Client: The target is a fimbrial chaperone from Escherichia: MSCRLQFRTRIKLFYRPAGLKGDIKSSPGELRFTRNGKQIKIDNPTVFNITFSDVFINGHEIEKSGMVPAKGSLNINLPAGVNSASQIKYNTINDFGSSGEYLTREIN

The starting nanobody is: EVKLVESGGGLVQPGGSLRLSCAASGSLFNFYLVGWYRQTPGKQRDLVADINSDGGTNYGDSVKGRFTISRDNTKNTVYLQMNSLKPEDTAVYYCYGFSKRKVDYWGQGTQVTVSS

Folding the sequences together gives this model.
Amino acid sequence: MSCRLQFRTRIKLFYRPAGLKGDIKSSPGELRFTRNGKQIKIDNPTVFNITFSDVFINGHEIEKSGMVPAKGSLNINLPAGVNSASQIKYNTINDFGSSGEYLTREIN
Amino acid sequence: EVKLVESGGGLVQPGGSLRLSCAASGSLFNFYLVGWYRQTPGKQRDLVADINSDGGTNYGDSVKGRFTISRDNTKNTVYLQMNSLKPEDTAVYYCYGFSKRKVDYWGQGTQVTVSS
């Protein structure tokens, strides 16, 4: 690898250090969702913090879903009466407060 | 009034192909997501594929590389091209739309059967 490309970002960094991996635009699609009892664990394998705008599980909107830290996780509670949770629909907020496109992912 | 109408289901041999169509009664621009789910008896509906308003696509793991979703905005129709079909693809396939009013819409379903 003979060439390194440095990037500037307006998130919390003056610029993105060389070797930092990931595409902020594609990062919301990399979230992984696992059911653990009455909770859904959301894993974020990316280097970006990801903030939800809307979240729907089995047609039920999930209030105040929050932010999944970079390289971290978030647990959310299933609403009362939701017995089945096979997929999640969501969109996320970029750094400028705009909502992105809706995504669908399986809950494993 | 929003209606989603599927067509193109049927019986096909393993290794064969089918193309499903989903015609929306209104503009596809009224949806954030449109796509396809499938269901076998006694199980929940599983995501097969969806496509968002930017043209971004998403596929269930079991169909990646074999199925292709597309949309024709002038005909307000979403297509599912299913290639290399396997017996485990046998299911009722439902067209799905998530409207900009944040409401789920479902078609009536079309049977796909993959069998010798």

Consultant: Every structure and binding effect here is inferred by computation rather than observed.

Client: Does the first step, the nanobody mutation Y32→L, sacrifice binding strength?

Consultant: Yes, predicted strength drops, so the starting sequence remains the working design. Y32 in CDR1 rests against target Y102, and leucine may replace that ring contact poorly. The variant has no reliable pose, so its new contacts are unknown.

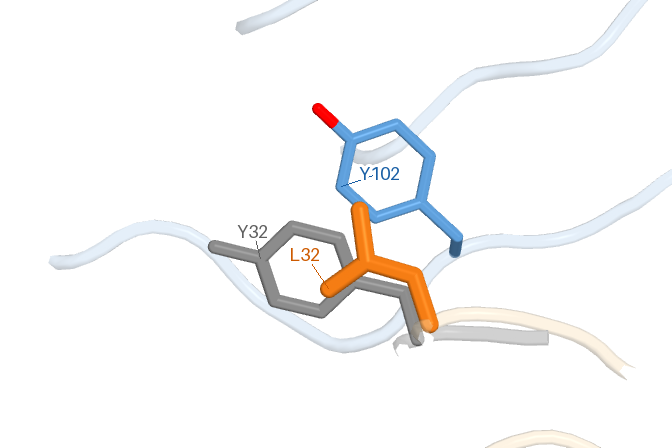
Y32→L beside target Y102, with the old side chain gray, the new one orange and the target blue. These views use one predicted model apiece and draw its polar contacts as dashes; only those that persist from model to model count as bonds in the text.

Client: Does F98→V cost us anything in binding?

Consultant: Yes, a great deal of predicted binding is lost. F98 in CDR3 nestles against target F56, K89 and Y102. The variant cannot be placed confidently, but valine is probably too small to span all three.

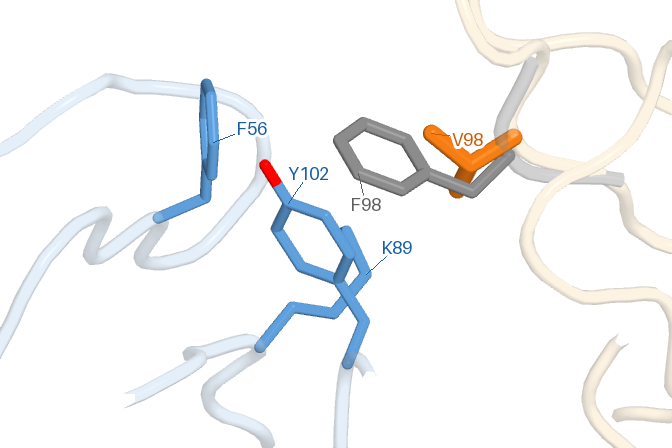
F98→V overlaid on the earlier pose, with target F56, K89 and Y102.

Client: Can L33→S + N58→H be regarded as beneficial?

Consultant: No, it is predicted to be detrimental. L33 in CDR1 touches target K89 and Y102, while N58 in CDR2 hydrogen-bonds to target R105 and the T104 backbone. The new arrangement is uncertain; lost packing or disturbed hydrogen bonds could be responsible.

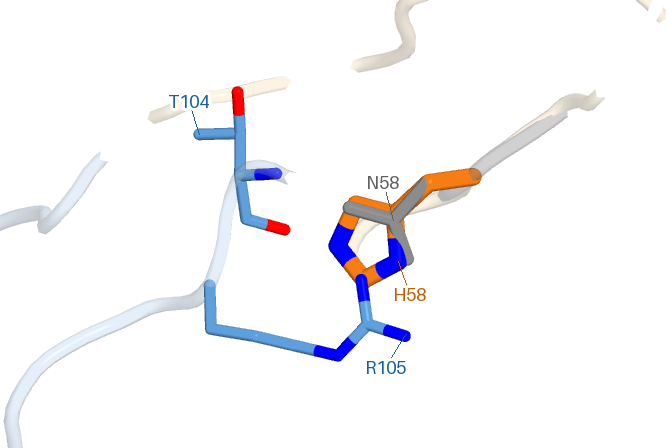
N58→H overlaid on the earlier pose, with target T104 and R105.

Client: Is D54→V a gain, a loss or neutral for binding?

Consultant: A predicted loss. Binder D54 in CDR2 lies against target E101, so removing its negative charge might have relieved repulsion. No dependable pose emerges for valine, and the contacts do not readily explain the result.

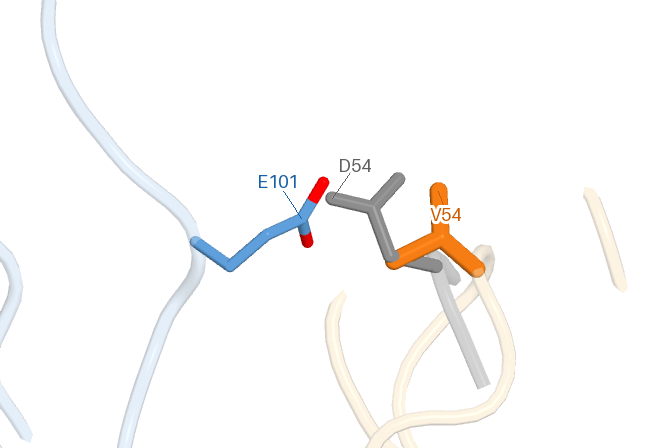
Binder D54→V overlaid on the earlier pose, with target E101.

Client: Does S53→D sacrifice binding strength?

Consultant: Yes, computed strength falls sharply. S53 in CDR2 hydrogen-bonds to target E101. The new contacts are unresolved, but aspartate would replace a hydrogen-bond donor with a charge likely to repel that glutamate.

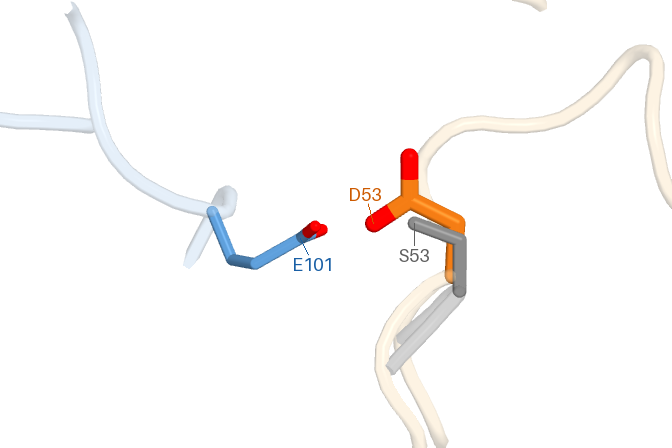
S53→D overlaid on the earlier pose, with target E101.

Client: Does Y32→K + D54→K cost us any binding?

Consultant: Yes, the predicted cost is large. The binder gives up the ring beside target Y102 and the aspartate beside target E101. Lysine could in principle pair with E101, but no trustworthy pose supports that, and neither mutation can be blamed alone.

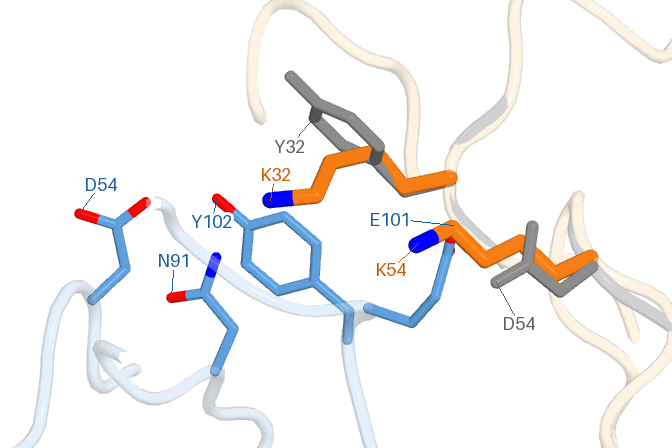
Y32→K + D54→K overlaid on the earlier pose, with target D54, N91, E101 and Y102.

Client: Can F29→S + N58→T be considered beneficial?

Consultant: Yes, this step is predicted to help, and both mutations enter the working design. Binder T58 keeps the hydrogen bonds to target R105 and the T104 backbone, and adds packing against T104, plausibly through its methyl group. CDR1 position 29 has no lasting target contact before or after, though either mutation could contribute.

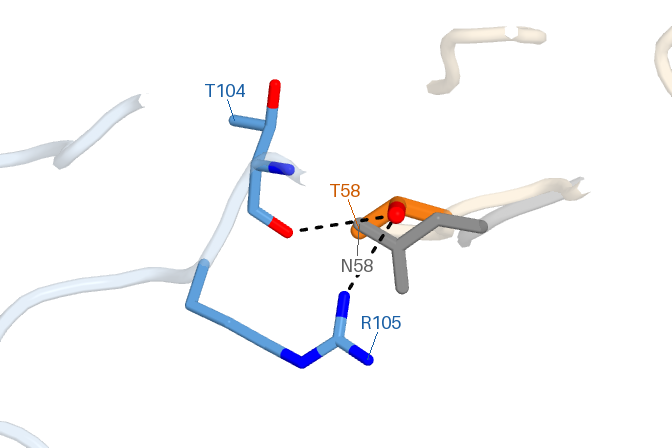
N58→T with target T104 and R105.

Client: How would you label S53→M + T58→S: gain, loss or neutral?

Consultant: A large predicted loss. Binder S53 now only grazes target E101, and methionine may be too bulky there. Serine at 58 keeps a hydroxyl but lacks the methyl that may meet target T104. Without a settled pose, both explanations are tentative.

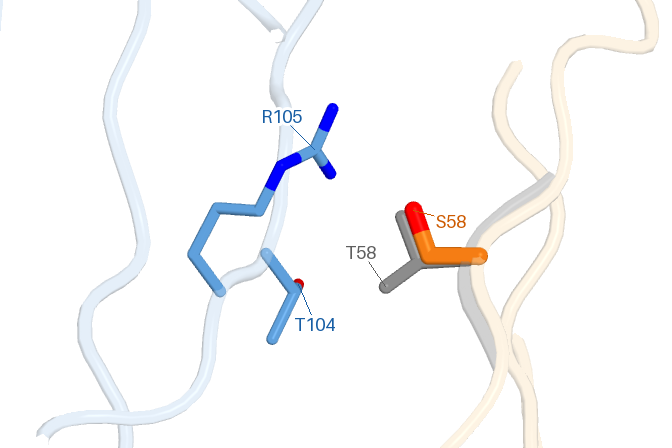
T58→S overlaid on the earlier pose, with target T104 and R105.

Client: Does F98→T + K102→R sacrifice binding strength?

Consultant: Yes, modelled strength falls steeply. K102 in CDR3 forms a salt bridge with target D54 and leans on target F56. Arginine keeps the charge, while threonine removes the binder's F98 ring. The earlier valine result makes the ring a suspect, but the new contacts are unknown.

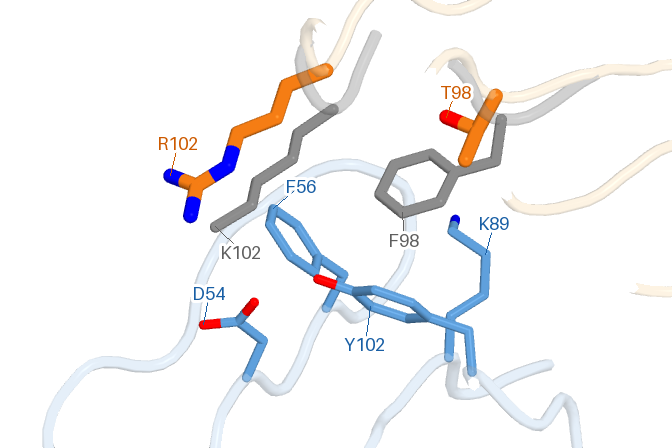
F98→T + K102→R overlaid on the earlier pose, with target D54, F56, K89 and Y102.

Client: Does D50→E cost us anything?

Consultant: Yes, much of the predicted binding. D50 in CDR2 hydrogen-bonds to target T104. Glutamate has the same charge but is one carbon longer, so reach probably matters here, although its placement is uncertain.

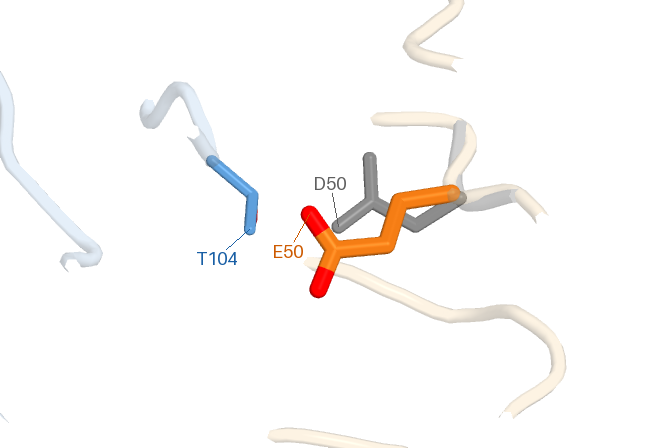
D50→E overlaid on the earlier pose, with target T104.

Client: Is Y32→F + F98→E beneficial for engaging the target?

Consultant: No, it is predicted to be highly detrimental. Phenylalanine retains a ring that could meet target Y102, whereas glutamate puts a charge where binder F98 lies against two aromatic residues. That seems the harsher change, but no clear pose confirms it.

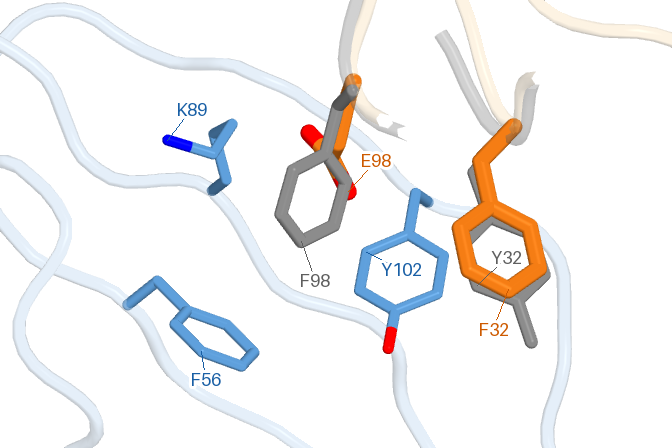
Y32→F + F98→E overlaid on the earlier pose, with target F56, K89 and Y102.

Client: Gain, loss or neutral for the next step, L33→I + K102→M?

Consultant: A large predicted loss. Methionine cannot keep binder K102's salt bridge to target D54, and isoleucine's branching may fit target K89 and Y102 less well than leucine's. No reliable pose distinguishes these possibilities.

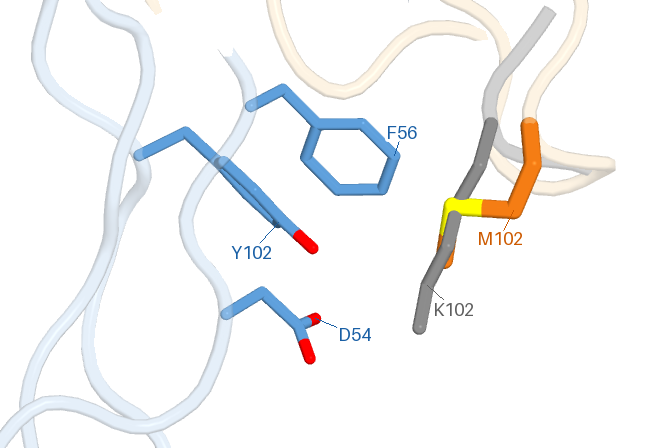
K102→M overlaid on the earlier pose, with target D54, F56 and Y102.

Client: Does N52→T sacrifice binding strength?

Consultant: Yes, computed strength suffers heavily. In the working design, N52 in CDR2 hydrogen-bonds to the backbone of target Y102. The variant's contacts are unresolved, but shorter, branched threonine may not reach that backbone.

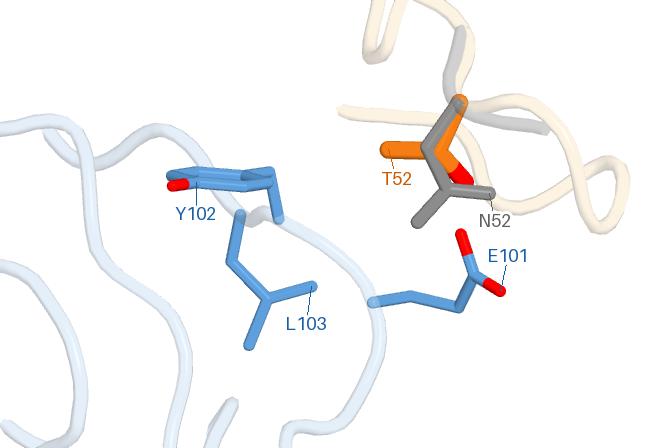
N52→T overlaid on the earlier pose, with target E101, Y102 and L103.

Client: Does Y32→L + R101→G cost us any binding?

Consultant: No, it gains predicted binding, and both mutations are kept. Binder L32 touches target Y102 as tyrosine does, while CDR3 position 101 has no persistent contact either way. Y32→L alone is predicted to hurt the starting design, so its effect may depend on glycine reshaping the loop or on the mutations adopted since.

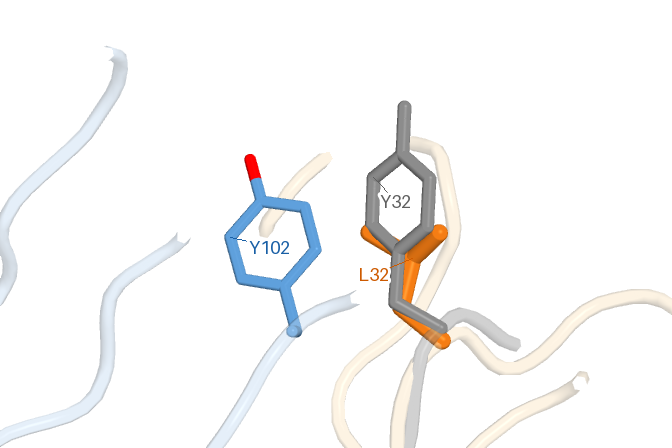
Y32→L with target Y102.

Client: Can T57→I be regarded as beneficial?

Consultant: Yes, predicted binding improves, and it joins the working design. Neither residue at this CDR2 position steadily touches the target. Elsewhere, framework D46 gains a hydrogen bond to target S86, which suggests an indirect effect that the local contacts cannot explain.

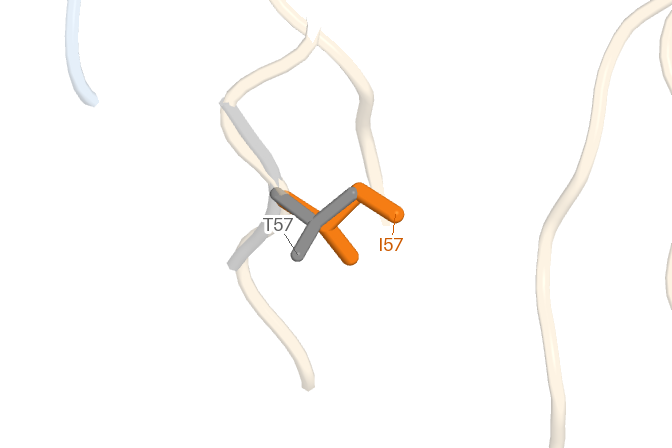
T57→I, with no target residue close enough to draw.

Client: Is L33→W + S53→I a gain, a loss or neutral?

Consultant: A large predicted loss. Both binder side chains grow, one against target K89 and Y102, the other at the edge of target E101. Crowding is plausible, though the variant's pose is unreliable.

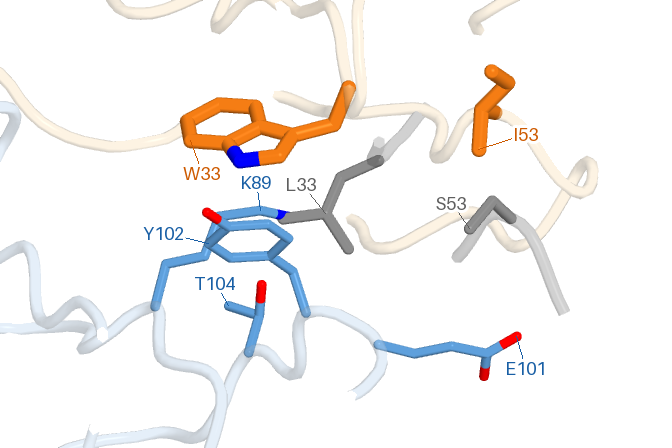
L33→W + S53→I with target K89, E101, Y102 and T104.

Client: Does L32→K + K102→G sacrifice binding strength?

Consultant: Yes, expected strength drops greatly. Lysine brings charge to the hydrophobic contact with target Y102, and glycine removes the side chain that meets target D54 and F56. Either could matter, and the new geometry is undetermined.

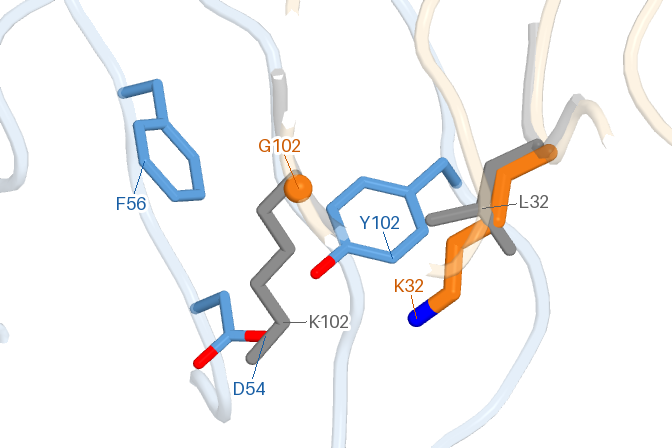
L32→K + K102→G overlaid on the earlier pose, with target D54, F56 and Y102.

Client: Does F98→E alone cost us anything?

Consultant: Yes, the predicted cost is severe. The ring contacting target F56, K89 and Y102 is gone, and no convincing pose remains. Even with K89 as a possible charge partner, glutamate fares badly, as valine does, suggesting a need for a broad nonpolar surface.

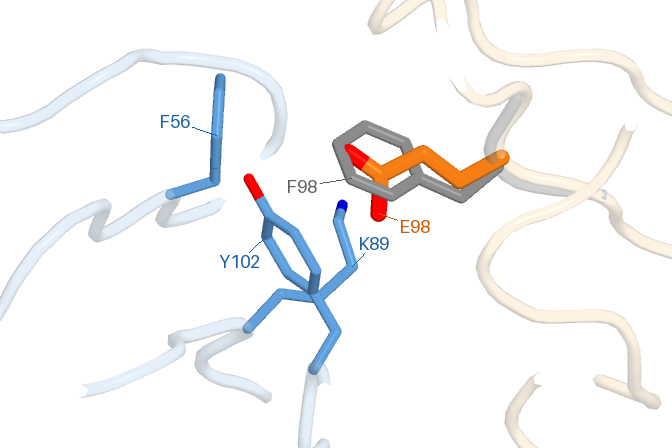
F98→E overlaid on the earlier pose, with target F56, K89 and Y102.

Client: Which design is best overall?

Consultant: The one carrying F29→S + Y32→L + T57→I + N58→T + R101→G. It is predicted to bind far better than the start, with a confidently modelled interface: EVKLVESGGGLVQPGGSLRLSCAASGSLSNFLLVGWYRQTPGKQRDLVADINSDGGITYGDSVKGRFTISRDNTKNTVYLQMNSLKPEDTAVYYCYGFSKGKVDYWGQGTQVTVSS

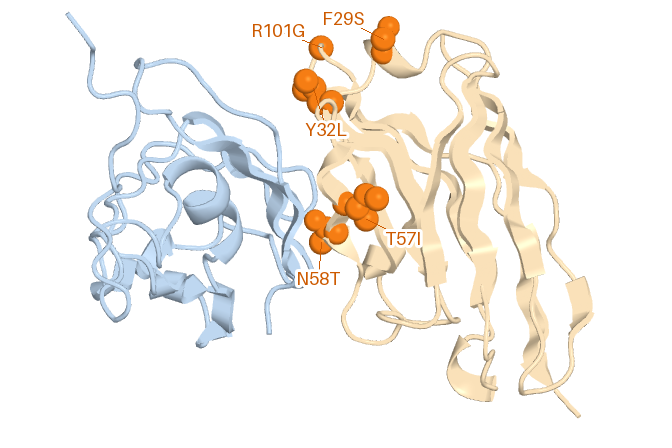
The final complex, with the target pale blue, the binder pale orange and the changed side chains as orange spheres.

Client: What does this target want from a binder?

Consultant: In CDR3, the predictions favor aromatic F98 against target F56, K89 and Y102, and positive K102 opposite target D54. Binder Y96 and D104, both untested, also engage target K89. In CDR1 the predictions favor leucine at 33 and, in the final context, at 32, both against target Y102.

In CDR2 they favor compact polar side chains: D50, N52 and T58 hydrogen-bond to target T104, the Y102 backbone and R105, respectively. Binder I57 is preferred despite lacking steady contact. Framework Y37, Q44, D46 and L47 extend the interface around target S84, S86 and Q87.

They argue against shrinking or charging binder F98, lengthening D50, shortening N52, making S53 acidic or replacing binder D54 with valine. Bulk at binder 33 or 53 and removal of K102's charge also look unfavorable, though that evidence comes only from paired mutations.